Shaping a minibinder against caspase-7

The target is a chelicerate caspase-7: MADSSLNDEADARGIFGRKTKAPDVVGSVIGSLESEDYSMKYGKRGKCLIFNHKIFEPHTRLNVRNGTDADAARLYCRFRELGFEVTLFTDLKWKEVEKVLLKAGKDDYKDDSCFVCCVLSHGEQGILYAADCQYKTEKVFAPFRGDVCPSLAGKPKLFFIQACQGDRLDCGVNVKCRISSDSGDEKETLRIPTHADFLIVYSTVPGFYSWRNTTNGSWFVQSLCAALQKYAYDMDLLQLLTIVNRRVAYDFESFTPHDEEMHLKKQVPCVTSTLTKNIRFCPPSVENS

The starting binder has 63 residues: GYEELMALARAYMAERKAQGKEVYTPAVRLELVDKFASRFAVTDLVKFYEYLWERTNGKLRDD

Predicted starting complex, target first:
């Protein structure tokens, strides 16, 4: 009989007969497993995939996403400046998106520091649209889990999603502001969770609308690309994304005077992180300007 | 399309040269993409950006 003082228990509803095997997959990363920053010392910065969805097949009844090309162009050049190998896909059908993602998940990232994927589309909570149909948002992340793509295990995997997460509108409130606070070191091989080292940045919170100007592009991508240009080498990426959140939250308000229900609405992006380290970019190839 | 984008960009860069300003820097190429982002197809903008990338800081041939 096992010593109960050594057993871990789940804080969950009843769990029955679950069987799993730990895979024998081993990732390999530069630097200490307890280092505070992800290494950017690999030979390549990494790959950036951009899925730009503008025009949808008629049966979907989805409106053209005018302004998305501006978003896609701005994202392209910002990640190119950061040293990424950037690939842009426009108006792919779901099976084509799936094929690209599955193939990317089987690539060898041994010499890569980081992986980036951007999706620009219509959406609902947990759902994105390809040109011809919807798909679950989790399909974007799943090919890159540590057990599926071991050459990215322990490396940062970044996702930027410009899409609605529902149809609720944020009316905003007026506020005043006042305000005001951590260690560790370990050894050669460590088991890590399969879902660790993901950064998933949604343009809006679950259940809420995500705004796009038909000329200037989305509020989120405009703010993200401005912040990347100004700060990407100056601070940790989560700090940078906090600035993005503030720029979207403070600097934008919908202007639809002919549609009172949609007028004067707000937005705030939503950062989901399983990162275990800071992300600090360096200039590509020792280039400093 | 692309030829129109290039004509507008060359006019802008010529004006900068006349003012004694640099034209082939990362800051300028990002500024130009942002300036034209709403007016041209993304494929033309990407092609244009890669053209400017090749000409950064006088390391590229000027065509």
């Amino acid at each position: 009989m096992a010593d109960s003082s050594l057993n871990d228990e789940a804080d969950a509803r009843g769990i029955f007969g679950r069987k799993t095997k730990a895979p024998d997959v081993v990732g390999s990363v530069i630097g200490s497993l307890e280092s505070e920053d992800y290494s950017m010392k690999y030979g390549k910065r990494g790959k950036c995939l951009i899925f730009n969805h503008k025009i949808f097949e008629p049966h979907t009844r989805l409106n053209v996403r005018n302004g998305t090309d501006a978003d896609a162009a701005r994202l392209y050049c910002r990640f190119r400046e950061l040293g990424f190998e950037v690939t842009l896909f426009t108006d792919l059908k779901w099976k084509e998106v799936e094929k690209v993602l599955l193939k990317a998940g089987k690539d060898d990232y041994k010499d890569d520091s980081c992986f980036v994927c951007c999706v620009l589309s219509h959406g609902e909570q947990g759902i994105l649209y390809a040109a011809d149909c919807q798909y679950k948002t989790e399909k974007v992340f799943a090919p890159f889990r540590g057990d599926v793509c071991p050459s990215l295990a322990g490396k940062p995997k970044l996702f930027f999603i410009q899409a609605c997460q529902g149809d609720r509108l944020d009316c905003g409130v007026n506020v005043k502001c006042r305000i005001s606070s951590d260690s560790g070191d370990e050894k050669e091989t460590l088991r890590i969770p399969t879902h660790a080292d993901f950064l998933i940045v949604y343009s809006t919170v679950p259940g809420f609308y995500s705004w796009r100007n038909t000329t200037n592009g989305s509020w989120f991508v405009q703010s993200l690309c401005a912040a990347l240009q100004k700060y990407a080498y100056d601070m940790d990426l989560l700090q940078l994304l906090t600035i993005v959140n503030r720029r979207v939250a403070y600097d934008f308000e919908s202007f639809t005077p002919h549609d009172e229900e949609m007028h004067l609405k707000k937005q705030v992006p939503c950062v989901t992180s399983t990162l275990t380290k800071n992300i600090r970019f360096c200039p590509p190839s020792v280039e400093n300007s | 399309g692309y030829e129109e984008l290039m004509a507008l960009a060359r006019a802008y860069m010529a004006e900068r040269k006349a003012q004694g300003k640099e034209v082939y820097t990362p800051a300028v190429r990002l500024e130009l993409v942002d300036k034209f982002a709403s007016r041209f197809a993304v494929t033309d903008l990407v092609k244009f950006y890669e053209y400017l990338w090749e000409r950064t800081n006088g390391k590229l041939r000027d065509d």

The site centres on a helical stretch of the target, from Asp69 to Glu81. Small alanines lie toward one end, followed by Tyr76 and Cys77 among the charged Arg74, Arg78, Arg80 and Glu81. The binder covers it with its second and third helices.

All structures and effects of swaps here are inferred by computation, not measured. Each candidate is made from the current lead, initially the starting binder, and compared with it.

True or false: p.Ala37Gln, in helix 2, costs the binder some binding? True, predicted binding falls. Ala37 rests against the target's Ala70 and Arg74, whereas glutamine keeps only Arg74. The binder also loses Asp34's salt bridges and Leu30's contact with target Gln229, so the longer side chain seems to disturb its neighbours.

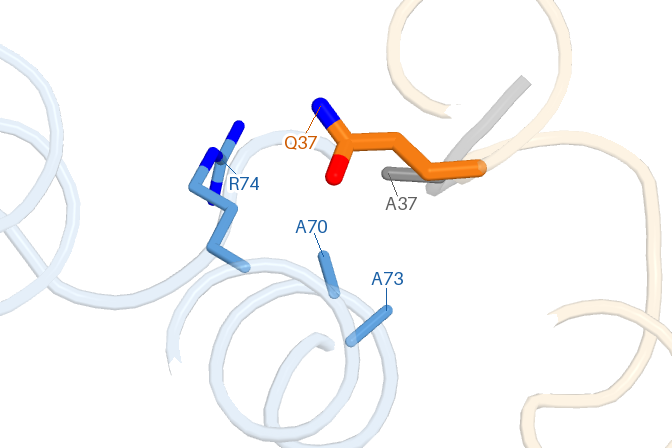
The p.Ala37Gln swap, with the old side chain gray, the new one orange, and target Ala70, Ala73 and Arg74 blue. Only one of the repeated predictions is pictured each time, with dashes for its possible hydrogen bonds; only those that persist from model to model count as bonds in the text.

Does p.Tyr49Leu, in helix 3, hurt binding? Yes, it is predicted to. Tyr49 lies across the target's Tyr76, Cys77, Arg80 and Glu81 and hydrogen-bonds to Glu81. Leucine, shorter and without a hydroxyl, reaches only Cys77. The binder shifts, and the contacts it gains elsewhere apparently fail to offset those it loses.

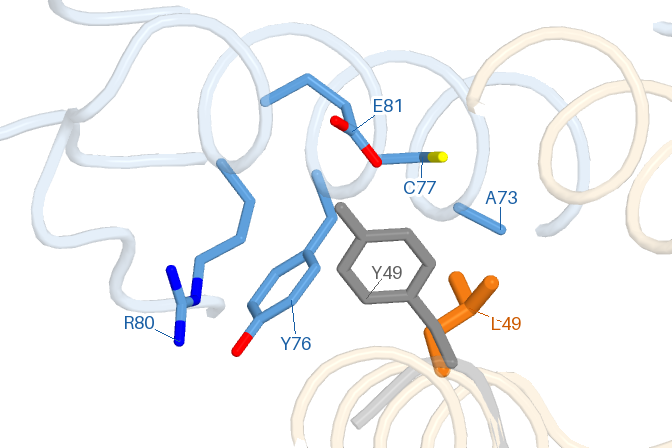
The p.Tyr49Leu swap beside target Tyr76, Cys77, Arg80 and Glu81.

Would you expect p.Leu30Phe, in helix 2, to bind less or more avidly than the current lead? Less avidly, by prediction. Leu30 nestles among the target's Cys77, Arg78, Glu81 and Gln229. Phenylalanine retains only Cys77 and Arg78, and binder Asp34 loses its bridge to Arg78. A flat ring may fit here less well than a branched chain.

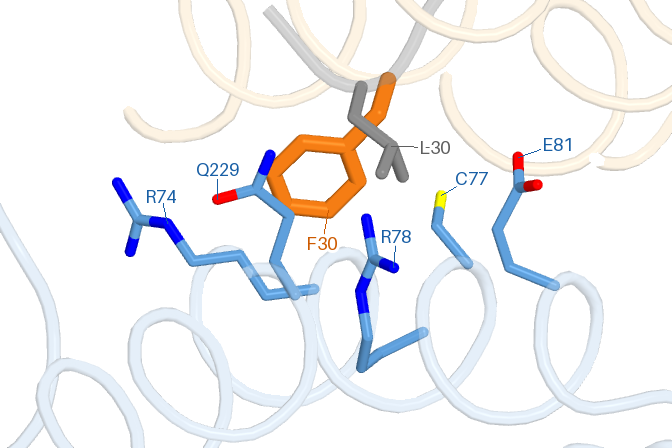
The p.Leu30Phe swap among target Cys77, Arg78, Glu81 and Gln229.

Could p.Leu30Tyr cost the binder some of its grip? Yes, the modelled grip loosens. Tyrosine touches the target's Arg78 and Gln229 but gives up Cys77 and Glu81, and binder Asp34 again parts from Arg78. Both rings fall short of leucine, suggesting a problem of shape.

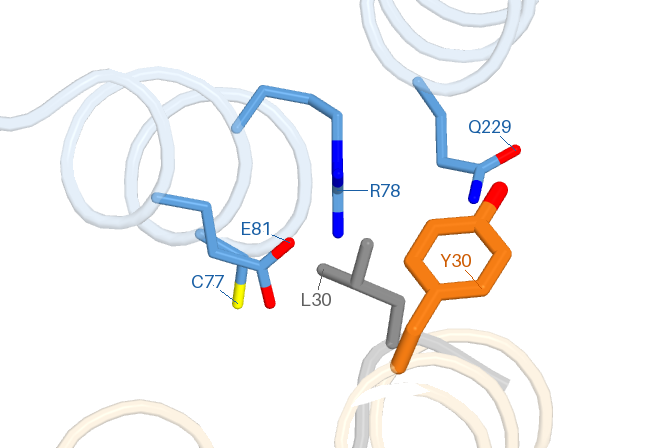
The p.Leu30Tyr swap among target Cys77, Arg78, Glu81 and Gln229.

What does p.Asp34Leu, in helix 2, do to target engagement? Weaker engagement is predicted. The negatively charged Asp34 pairs with the target's Arg74 and Arg78. Leucine can lean on Arg74 but offers no opposite charge, and binder Leu30 also loses much of its packing.

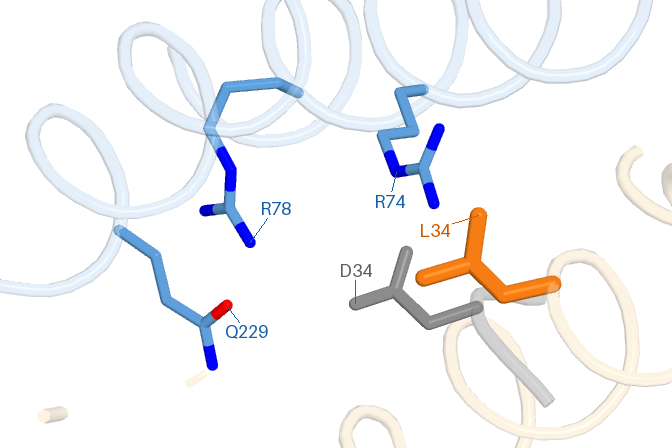
The p.Asp34Leu swap facing target Arg74 and Arg78.

Does p.Ala37Trp sacrifice binding strength? Yes, predicted strength drops sharply. Tryptophan keeps alanine's contacts with the target's Ala70 and Arg74 and adds Ala73. Yet, as with glutamine, binder Asp34 loses its salt bridges and binder Leu30 leaves target Gln229. Bulk here appears to cost more nearby than it gains locally.

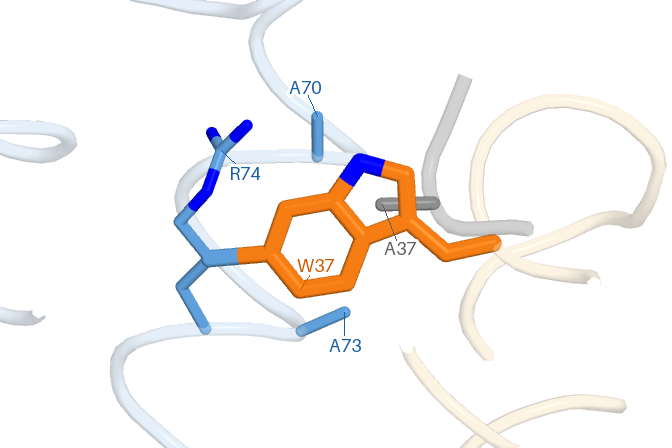
The p.Ala37Trp swap beside target Ala70, Ala73 and Arg74.

True or false: p.Tyr49Arg costs the binder some binding? True, and the predicted loss is large. The candidate cannot be placed reliably on the target, so its contacts are unknown. Plausibly, it suffers from losing tyrosine's broad ring and bringing a positive charge near target Arg80.

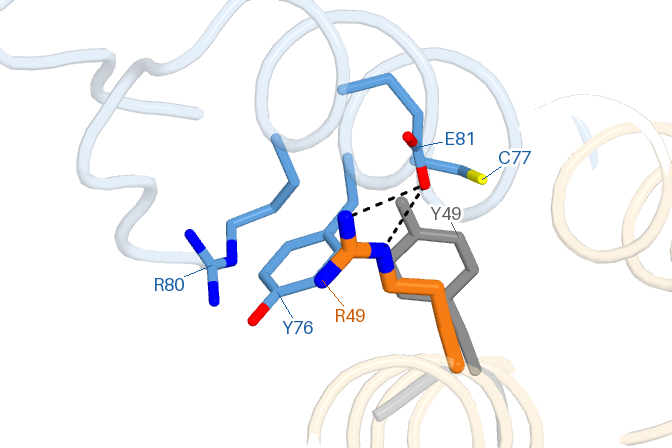
The p.Tyr49Arg swap with target Tyr76, Cys77, Arg80 and Glu81.

Does p.Asp34Ser hurt binding? Yes, computed binding weakens. Serine makes no lasting target contact in place of the salt bridges, and binder Leu30 slips from the target's Arg78 and Gln229. Since neither a greasy nor a small polar residue replaces aspartate, its charge probably matters.

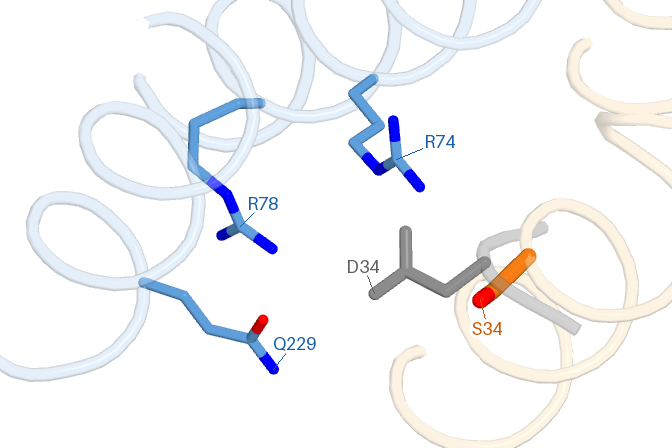
The p.Asp34Ser swap with target Arg74, Arg78 and Gln229.

Can you tell whether p.Trp53Glu, in helix 3, binds less or more avidly than the current lead? Far less avidly, the prediction says. Trp53 lies against the target's Arg80 and Glu81, and glutamate trades that packing for a salt bridge to Arg80. The charge pair seems a poor substitute for a wide aromatic surface.

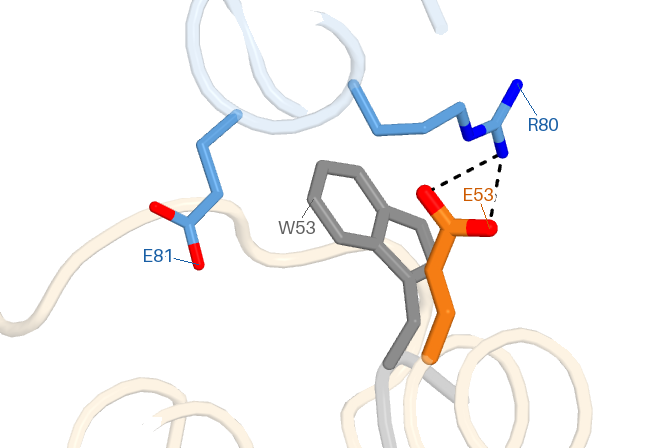
The p.Trp53Glu swap beside target Arg80 and Glu81.

Could p.Arg29Gln, in helix 2, cost some grip? Yes, the predicted grip loosens greatly. Arg29 forms a salt bridge with target Glu81, which the shorter, neutral glutamine only grazes. Reach and positive charge may both count here.

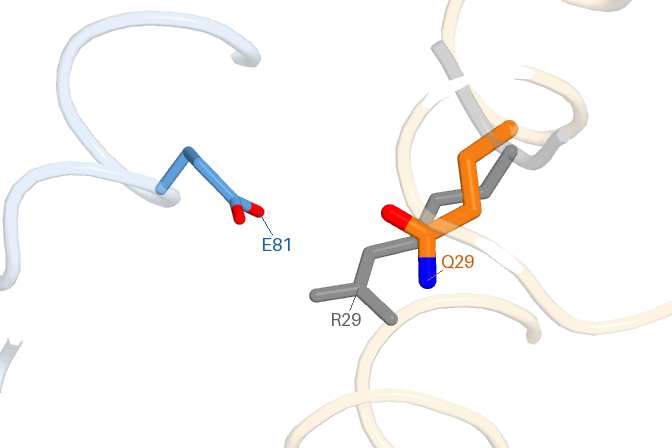
The p.Arg29Gln swap facing target Glu81.

What follows for target engagement from p.Val46Phe, in helix 3? Much weaker engagement is expected. Both side chains touch target Tyr76, while binder Val42 loses contact with target Ala72. The ring may crowd the interface, but such a small contact change hardly explains so large a drop.

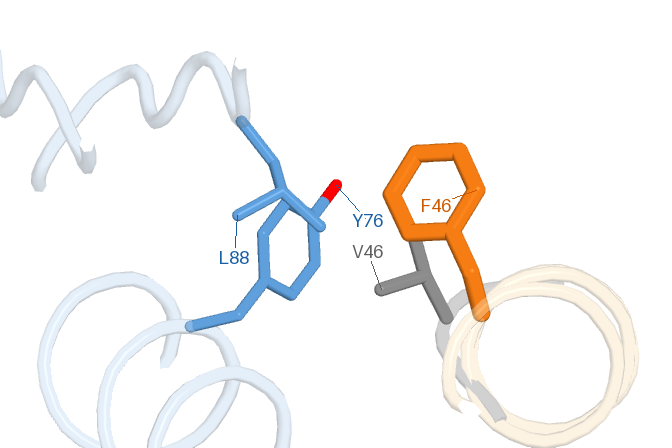
The p.Val46Phe swap near target Tyr76 and Leu88.

Does p.Val42Thr, in helix 3, sacrifice binding strength? No, predicted strength is about the same. Threonine, similar in shape, preserves valine's contacts with the target's Asp69, Ala72, Ala73 and Leu88, and adds hydrogen bonding to Asp69, including its backbone. That may merely repay the cost of taking a hydroxyl out of water. The swap is not kept.

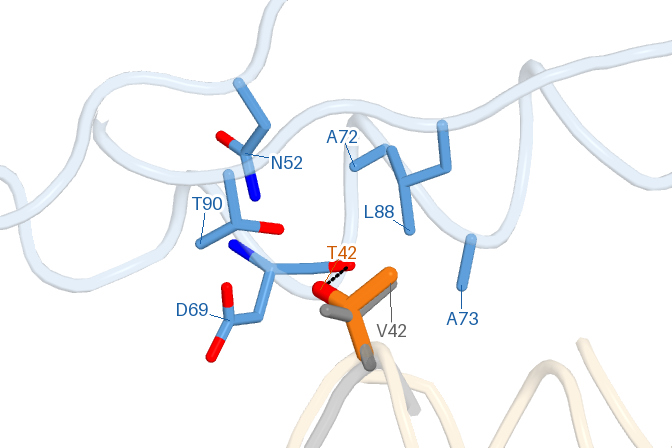
The p.Val42Thr swap among target Asp69, Ala72, Ala73 and Leu88.

True or false: p.Ser38Lys, in helix 2, costs some binding? True, modelled binding declines. Ser38 touches Thr215 in a target loop. Lysine keeps that contact and also meets target Asn216, hydrogen-bonding to it. These contacts leave the decline unexplained, although repulsion from target Arg74 is possible.

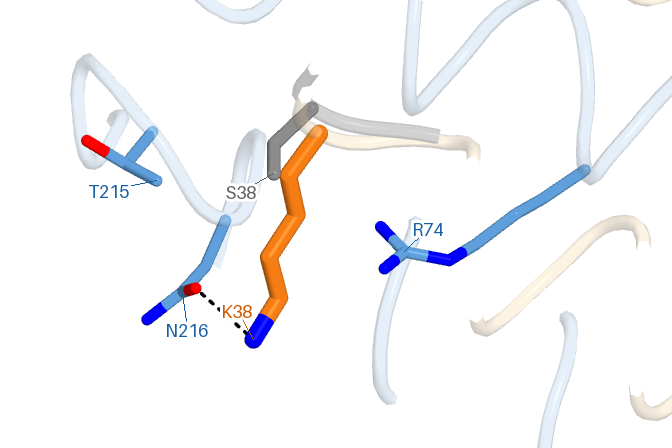
The p.Ser38Lys swap near target Arg74, Thr215 and Asn216.

Does p.Leu45Arg, in helix 3, hurt binding? Yes, severely, according to the prediction. Leu45 sits against target Ala73, whereas the arginine candidate has no dependable bound arrangement. Alanine's methyl group offers a charge no partner, which may explain the loss.

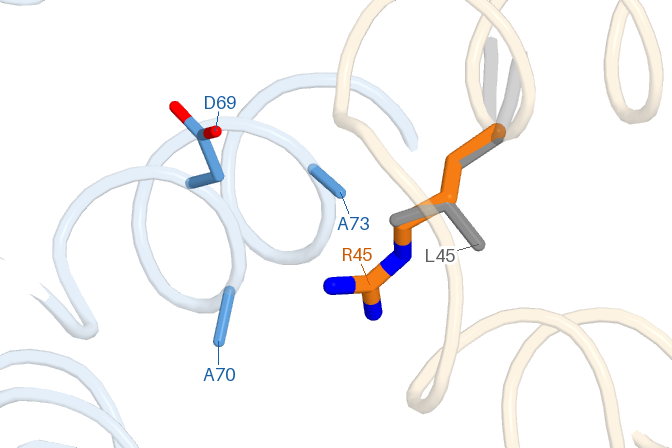
The p.Leu45Arg swap with target Asp69, Ala70 and Ala73.

Would you say p.Tyr49Trp binds less or more avidly than the current lead? Less avidly, as computed. Tryptophan retains the target's Cys77, Arg80 and Glu81, including the hydrogen bond, but loses Tyr76. Taken with leucine and arginine, this suggests that tyrosine's particular shape matters.

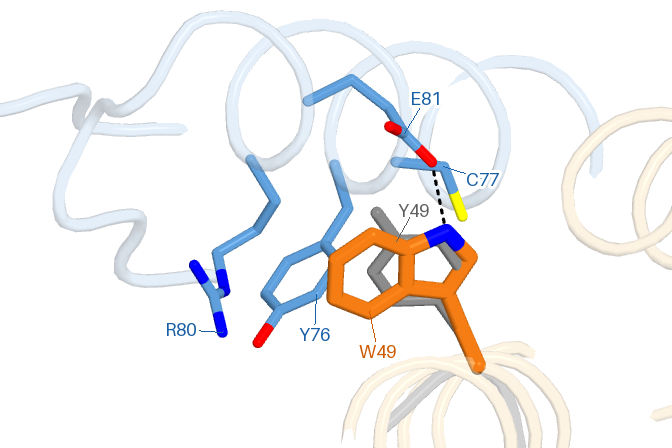
The p.Tyr49Trp swap beside target Tyr76, Cys77, Arg80 and Glu81.

Could p.Arg61Glu, in a loop near the binder's C-terminus, cost some grip? No, the predicted grip tightens, and this candidate becomes the current lead. Neither side chain touches the target consistently, so contacts do not explain the gain. Reversing the charge might act at a distance or through the binder's own fold.

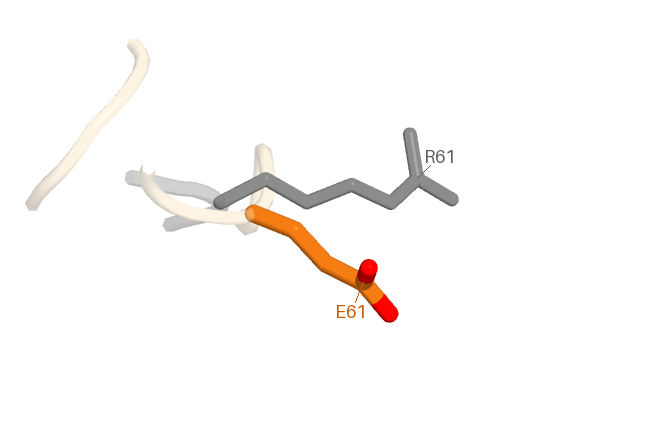
The p.Arg61Glu swap, with no target residue close enough to draw.

What does adding p.Val42Ala do to target engagement? Stronger engagement is predicted, and the swap is kept alongside Glu61. Where valine touches the target's Asp69, Ala72, Ala73 and Leu88, alanine touches only Asp69. Lost contacts do not explain a gain, but a smaller residue may let helix 3 settle more comfortably, consistent with valine-sized threonine making little difference.

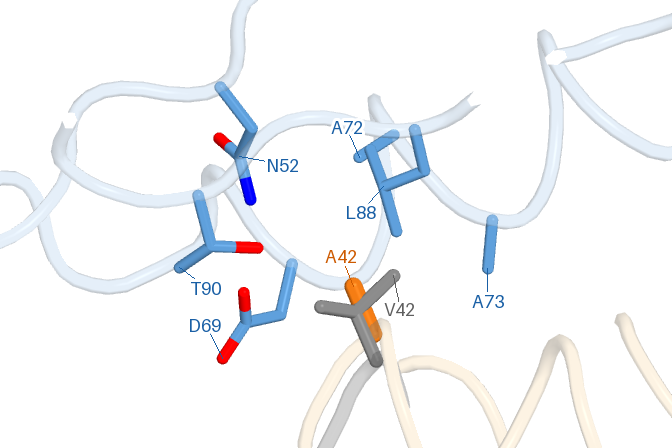
The p.Val42Ala swap near target Asp69, Ala72, Ala73 and Leu88.

The best design overall is p.Val42Ala/p.Arg61Glu, predicted to bind better than the start: GYEELMALARAYMAERKAQGKEVYTPAVRLELVDKFASRFAATDLVKFYEYLWERTNGKLEDD

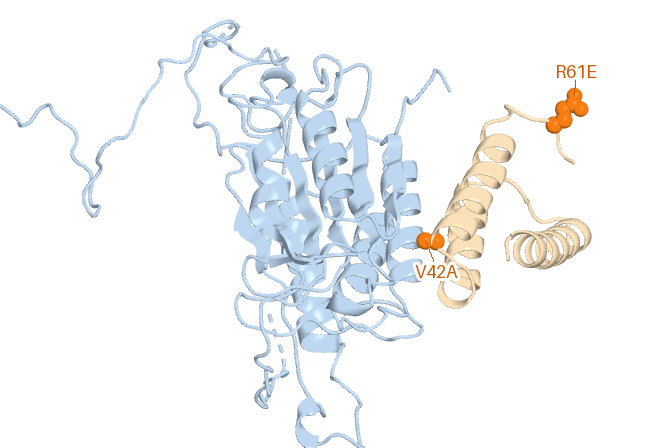
The final complex, with the target pale blue, the binder pale orange, and the side chains changed by p.Val42Ala/p.Arg61Glu as orange spheres.

Along binder helix 2, the predictions favor complementary charges: Arg29 for target Glu81, and Asp34 for target Arg74 and Arg78. Around them, they prefer branched Leu30 near target Cys77 and small residues at 37 and 38. Along helix 3, they favor nonpolar Leu45 on target Ala73, compact Val46 on target Tyr76, and aromatic Tyr49 and Trp53 against target Arg80, with Tyr49 hydrogen-bonding to target Glu81. Binder Val33 and Glu50 also contact the target but remain untested.

The predictions also favor alanine at binder position 42 and glutamate at 61, for less certain reasons. They argue against rings at 30 and 46, bulk at 37, positive charge at 38, 45 and 49, neutral residues at 29 and 34, and trading Trp53 for an acid. On this surface, an added contact is no promise of better predicted binding, especially when it displaces an existing one.